The target is an AsmA-like C-terminal domain-containing protein from Bartonella.

Target sequence: MTQEARFRANARWRGELTKLSIDADQALLLLAGGKSQIKASLNSVRGGITFVGQGRLSEYYIFDGKVSMRSPGWNQTLSWI

Starting minibinder: DKEKISVKEAKKEAKELAKEAIKKAKNPEQAILVGIAFSFFSQILLRLQEEGGEDSEEEAKELMEFFREALNQILESN

Here is the predicted structure of the unmutated complex.
Amino acid sequence: MTQEARFRANARWRGELTKLSIDADQALLLLAGGKSQIKASLNSVRGGITFVGQGRLSEYYIFDGKVSMRSPGWNQTLSWI
Amino acid sequence: DKEKISVKEAKKEAKELAKEAIKKAKNPEQAILVGIAFSFFSQILLRLQEEGGEDSEEEAKELMEFFREALNQILESN
């Protein structure tokens, strides 16, 4: 495992191709109880949600830190879902 | 209705799915990715509970099905 962890997945949801992206820039630090920036997103042609945070993982692998979430198409995303 | 769940129930189920996925993780990277995915989907579900309106239970059910698939794909990755 490098310092970074990256994951990408695609699945269809109500007929729309939806992409999930997950990134951590300091994954080795997260394993050691340290801090990392994390990013996650869920994107389709109907809208998207982006999650950005800075913090650590608890012993149950729950993120503990500051997060912000943005959805430029919030109404479209909710309606799509 | 089996196709609708409350958003609160969805959040509880997501936590259980994440716990099970972490037990099945084959390496620390998978466990980290599951943890981040859980935190992300938990925030989406929270926003849905607060802002989702009358269709929020159907939306939560759809999100949970996507979350289950995402966890499966994480566990299949190397």

All structures and binding changes here are computed predictions, not measurements.

## Mutant 1

Is the binder substitution Phe66Leu favourable or unfavourable for binding?

Prediction: Favourable. In the binder's third helix, Phe66 lies against target Ala11, Trp13, Thr18, Leu20 and Leu42. Leucine keeps only Trp13 and Leu42, while binder Glu62 gains contact with target Arg14. The smaller hydrophobic side chain may let the helix settle more comfortably. This mutant becomes the baseline, the design on which further substitutions are made and judged.

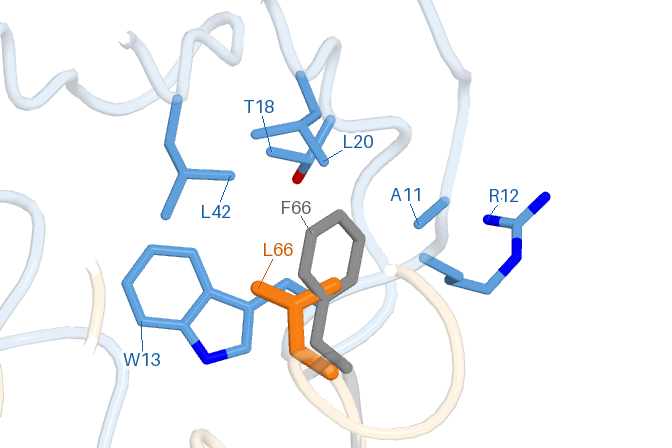
Phe66Leu, with the old side chain gray, the new one orange and target residues, including Trp13 and Leu42, blue. The close-ups each come from a single predicted structure, whose polar contacts are dashed; the text follows the consensus of the predictions, so the two can differ.

## Mutant 2

Does Phe41Asp/Arg47Met improve binding to the target?

Prediction: No, it makes binding far worse. Binder Phe41 and Arg47 rest on target Leu42 and Trp74, respectively, and the mutant cannot be placed reliably. A charge beside a hydrophobic patch is a plausible cause, but neither substitution is tested alone.

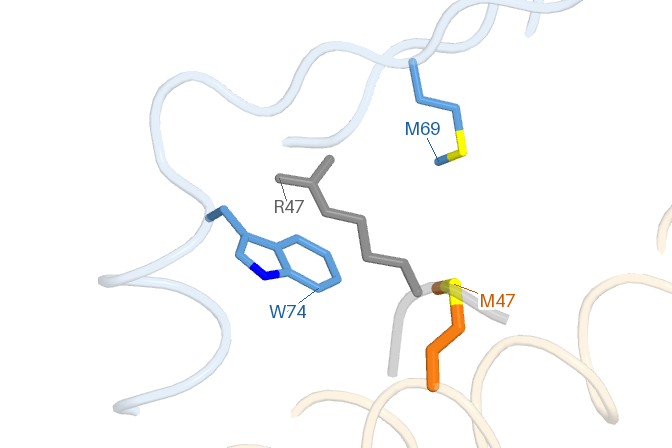
Arg47Met, overlaid on the baseline pose, near target Met69 and Trp74.

## Mutant 3

Does Gly35Ile reduce the binder's affinity?

Prediction: Yes, it reduces it. Binder Gly35 only grazes target Tyr61. Isoleucine reaches both Tyr61 and Leu57, and binder Arg47 gains target Met69, but binder Ala31 loses Tyr61. The added bulk probably crowds a close approach.

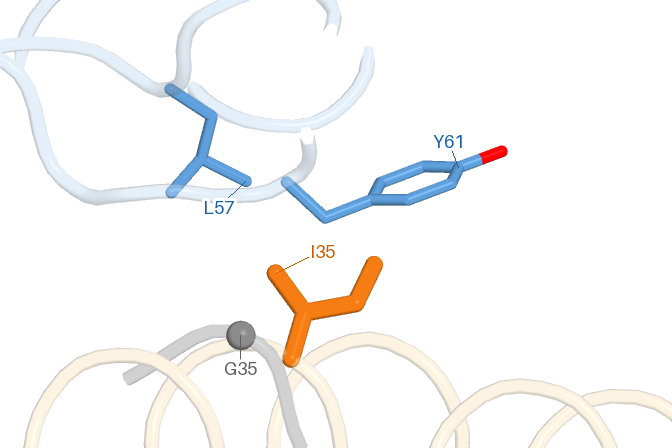
Gly35Ile beside target Leu57 and Tyr61.

## Mutant 4

Is Lys15Ile/Gln43Val favourable or unfavourable for binding?

Prediction: Strongly unfavourable. Binder position 15 loses its light contact with target Ile62, and binder Glu59 loses its salt bridge to target Arg14. Valine retains glutamine's target partners, Phe51 and Met69, though its short, branched shape may suit the helix less well. Either substitution could be responsible.

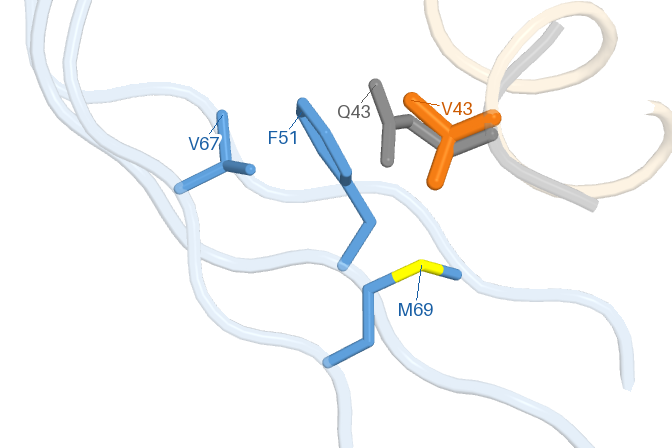
Gln43Val with target Phe51, Val67 and Met69.

## Mutant 5

Does Glu29His improve binding?

Prediction: No, it is roughly neutral. Both side chains lean on target Ala5, suggesting that the negative charge is dispensable. The baseline keeps Glu29.

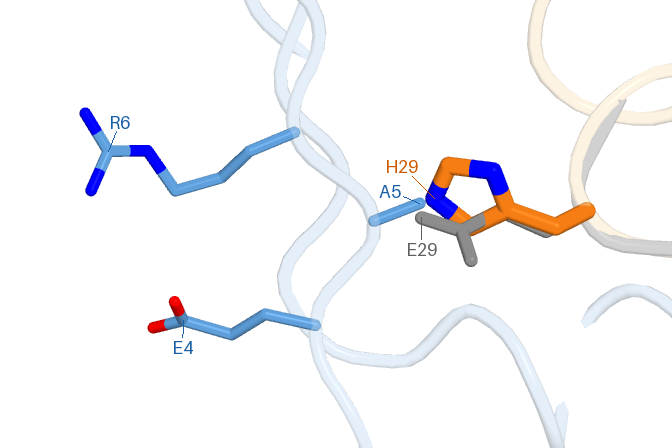
Glu29His near target Glu4, Ala5 and Arg6.

## Mutant 6

Does Ser77Gln reduce affinity?

Prediction: No, it leaves it about the same. Either polar residue in the binder's terminal loop touches target Phe7, so extra length appears to add little. Ser77 stays.

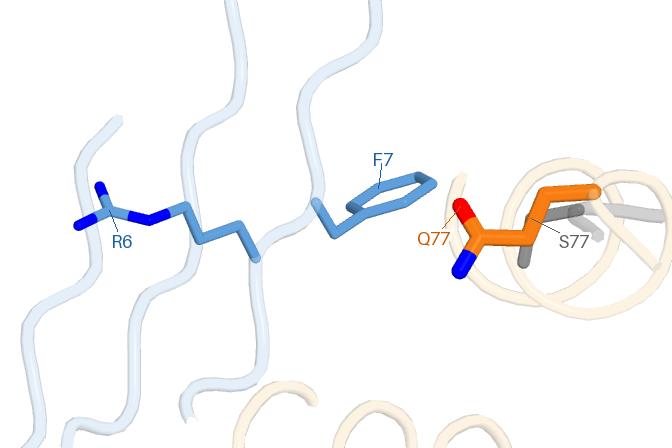
Ser77Gln beside target Arg6 and Phe7.

## Mutant 7

Is Gln73Glu favourable or unfavourable for binding?

Prediction: Unfavourable. Contact with target Phe7 and Ala9 survives, but the hydrogen bond to the backbone of target Asn10 disappears. Glutamine's amide can donate a hydrogen bond and charged glutamate cannot, which likely explains the loss.

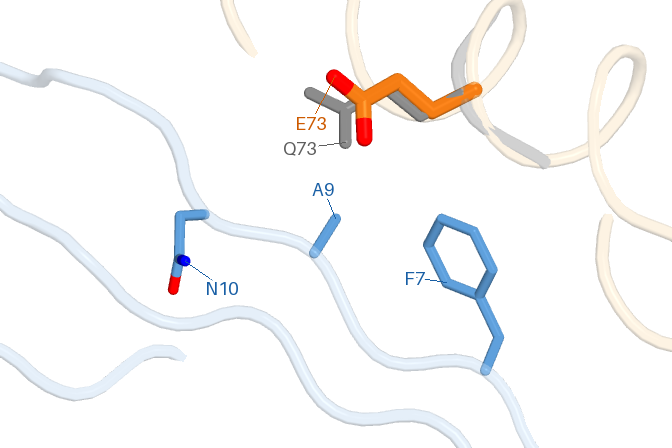
Gln73Glu with target Phe7, Ala9 and Asn10.

## Mutant 8

Does Ala37Gln/Leu63Phe improve binding?

Prediction: No, it makes binding much worse. In the baseline, Ala37 brushes target Ile22 and Leu63 meets target Trp13. Both replacements are larger and may overfill the interface, but the mutant yields no dependable pose to check.

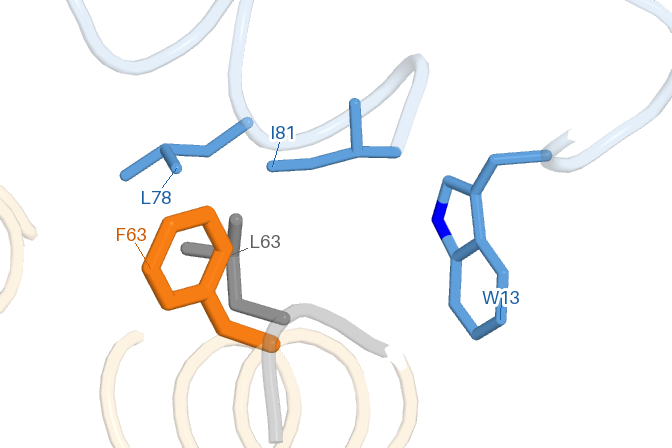
Leu63Phe with target Trp13, Leu78 and Ile81.

## Mutant 9

Does Ala31Ile/Gln73Glu reduce affinity?

Prediction: Yes, sharply, and the binder's placement becomes uncertain. Gln73Glu alone costs less, so Ala31Ile appears to add harm, perhaps because isoleucine is too bulky for alanine's place against target Tyr61.

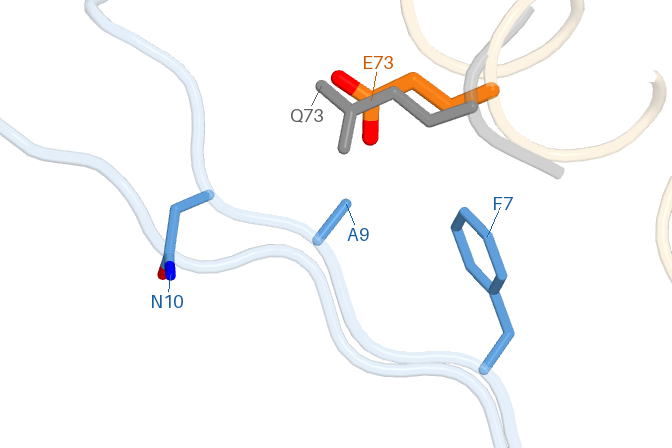
Gln73Glu in the double mutant, with target Phe7, Ala9 and Asn10.

## Mutant 10

Is Ala37Tyr/Ile44Gly favourable or unfavourable for binding?

Prediction: Strongly unfavourable, with no trustworthy bound arrangement. Tyrosine may crowd target Ile22, while glycine removes the side chain that meets target Ile49 and could loosen the binder's second helix. Their effects cannot be separated.

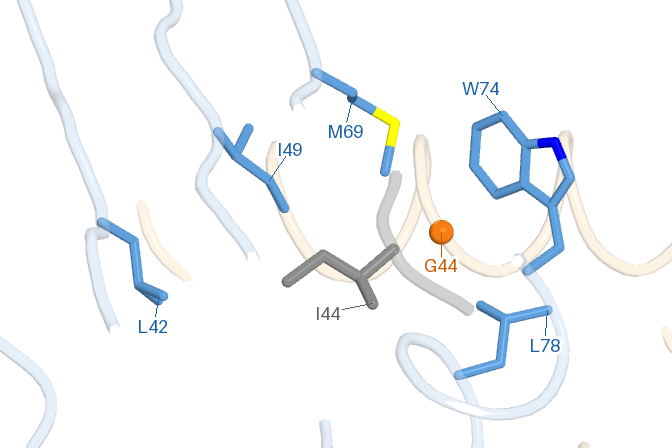
Ile44Gly with target Leu42, Ile49 and Met69.

## Mutant 11

Does Glu29Trp improve binding?

Prediction: No, it makes binding far worse. Tryptophan keeps target Ala5 and adds Leu28. Elsewhere, binder Glu62 gains target Trp13 and binder Glu59 loses its salt bridge to target Arg14. Since histidine is tolerated here, the larger ring disturbing the fit is a likelier cause than the lost charge.

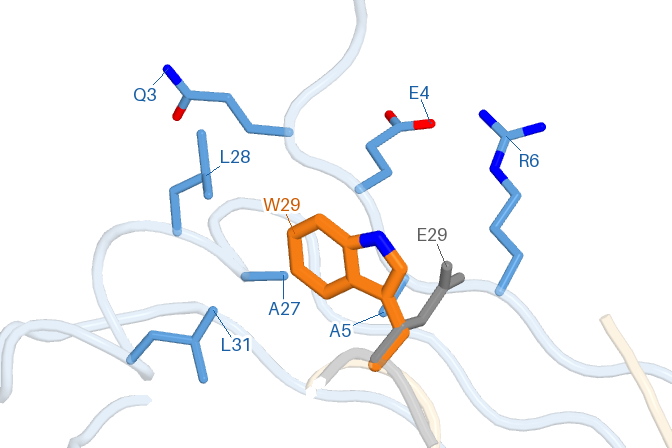
Glu29Trp near target Ala5, Leu28 and Leu31.

## Mutant 12

Does Lys15Thr/Ile44Val reduce affinity?

Prediction: Yes, greatly. Threonine has no stable target partner, and valine gives up target Ile49, merely skimming Met69. Binder Gln43, Glu62 and Ser77 lose target Met69, Arg14 and Phe7, respectively, although binder Glu59 gains packing against Arg14. The pair seems to loosen the interface widely.

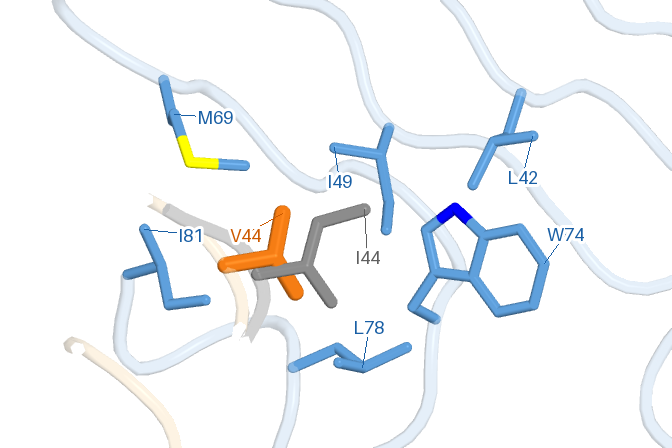
Ile44Val with target Ile49, Met69 and Trp74.

## Mutant 13

Is Gly35Gln/Ile74Thr favourable or unfavourable for binding?

Prediction: Strongly unfavourable. Glutamine reaches target Leu57, and the more polar threonine still meets target Phe7, but the binder shifts. It picks up target Arg6, Leu20 and Trp80, while binder Ile22 and Ala31 leave target Tyr61 and binder Glu29 leaves target Ala5. As with Gly35Ile, crowding is plausible, though Ile74Thr may contribute.

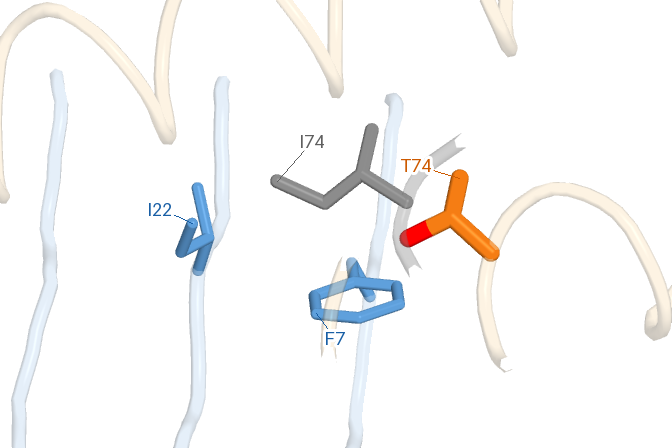
Ile74Thr beside target Phe7 and Ile22.

## Mutant 14

Does Ile44Val/Asp55Leu improve binding?

Prediction: No, it makes binding worse. Valine keeps target Ile49 this time, and binder loop position 55 has no lasting contact before or after. Contacts with target Leu78 and Trp13 appear, but binder Phe40 loses target Leu20, and binder Glu59 and Glu62 lose their interactions with target Arg14. These changes do not single out either substitution.

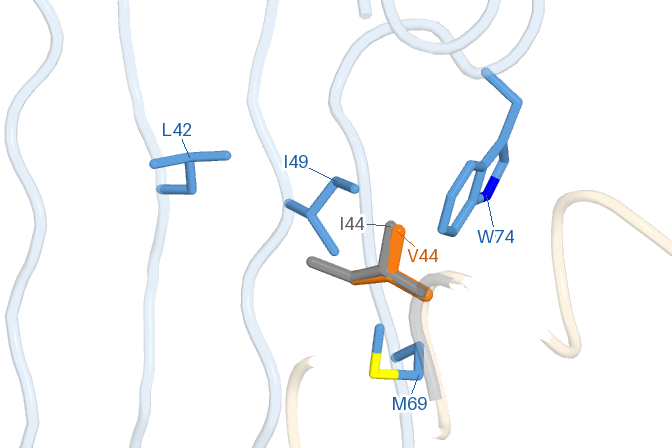
Ile44Val with target Leu42, Ile49 and Met69.

## Mutant 15

Does Glu51Leu/Glu69Leu reduce affinity?

Prediction: No, it raises it. Binder Glu51 hardly reaches target Trp74, whereas leucine nestles against both Trp74 and Leu78. Binder position 69 eases away from target Ala11, and binder Leu63 moves from target Trp13 to Ile81. Binder Ser39 loses its hydrogen bond to the target Phe63 backbone, and binder Glu59 its salt bridge to target Arg14. Better coverage of the target's hydrophobic helix may outweigh these losses, though neither substitution is isolated. Both join the baseline.

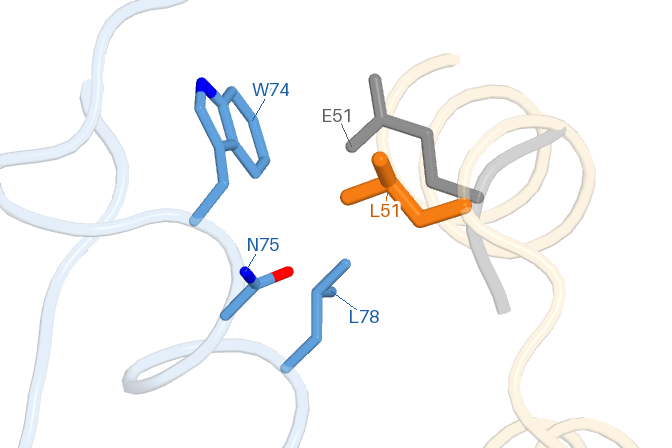
Glu51Leu beside target Trp74, Asn75 and Leu78.

## Mutant 16

Is Gln43Met/Glu59Asp favourable or unfavourable for binding?

Prediction: Strongly unfavourable. Methionine keeps target Phe51, Val67 and Met69, aspartate forms a salt bridge with target Arg14, and binder Ser39 regains its hydrogen bond. However, binder Leu63 returns from target Ile81 to Trp13, and binder Arg47 and Ser77 lose target Trp74 and Phe7. The restored polar contacts apparently do not compensate, though the contacts hardly explain so large a drop.

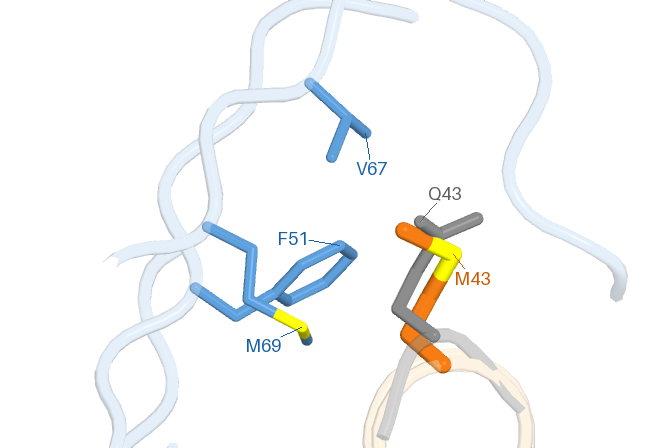
Gln43Met with target Phe51, Val67 and Met69.

## What the predictions favour

The best design is mutant 15, carrying Glu51Leu/Phe66Leu/Glu69Leu. It has a confidently modelled interface and is predicted to bind far better than the starting design.

Final sequence: DKEKISVKEAKKEAKELAKEAIKKAKNPEQAILVGIAFSFFSQILLRLQELGGEDSEEEAKELMELFRLALNQILESN

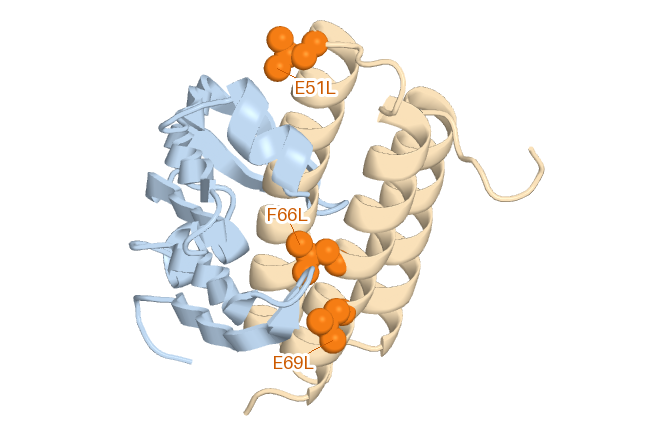
The final complex, with the target pale blue, the binder pale orange and the substituted side chains as orange spheres.

The predictions favour a largely hydrophobic face on the binder's second helix. Its Ile32, Leu33, Ile36, Phe40 and Ile44 cover nonpolar target residues including Leu30, Ile22, Ile38, Leu42 and Ile49, while its Arg47 and Leu51 meet target Trp74. In the third helix, Ile74 covers target Phe7. Leucine is preferred to phenylalanine at binder position 66, a pair of leucines to the glutamates at 51 and 69, and glutamine to glutamate at 73, although its hydrogen bond is absent from the final model.

They disfavour bulk at binder Gly35, probably also at Ala31 and Ala37, and tryptophan at 29. Keeping binder Lys15, Phe41, Gln43 and Ile44 looks prudent, on the evidence of double mutants only. Overall, snug nonpolar packing appears to matter more to this target than extra contacts or any one salt bridge.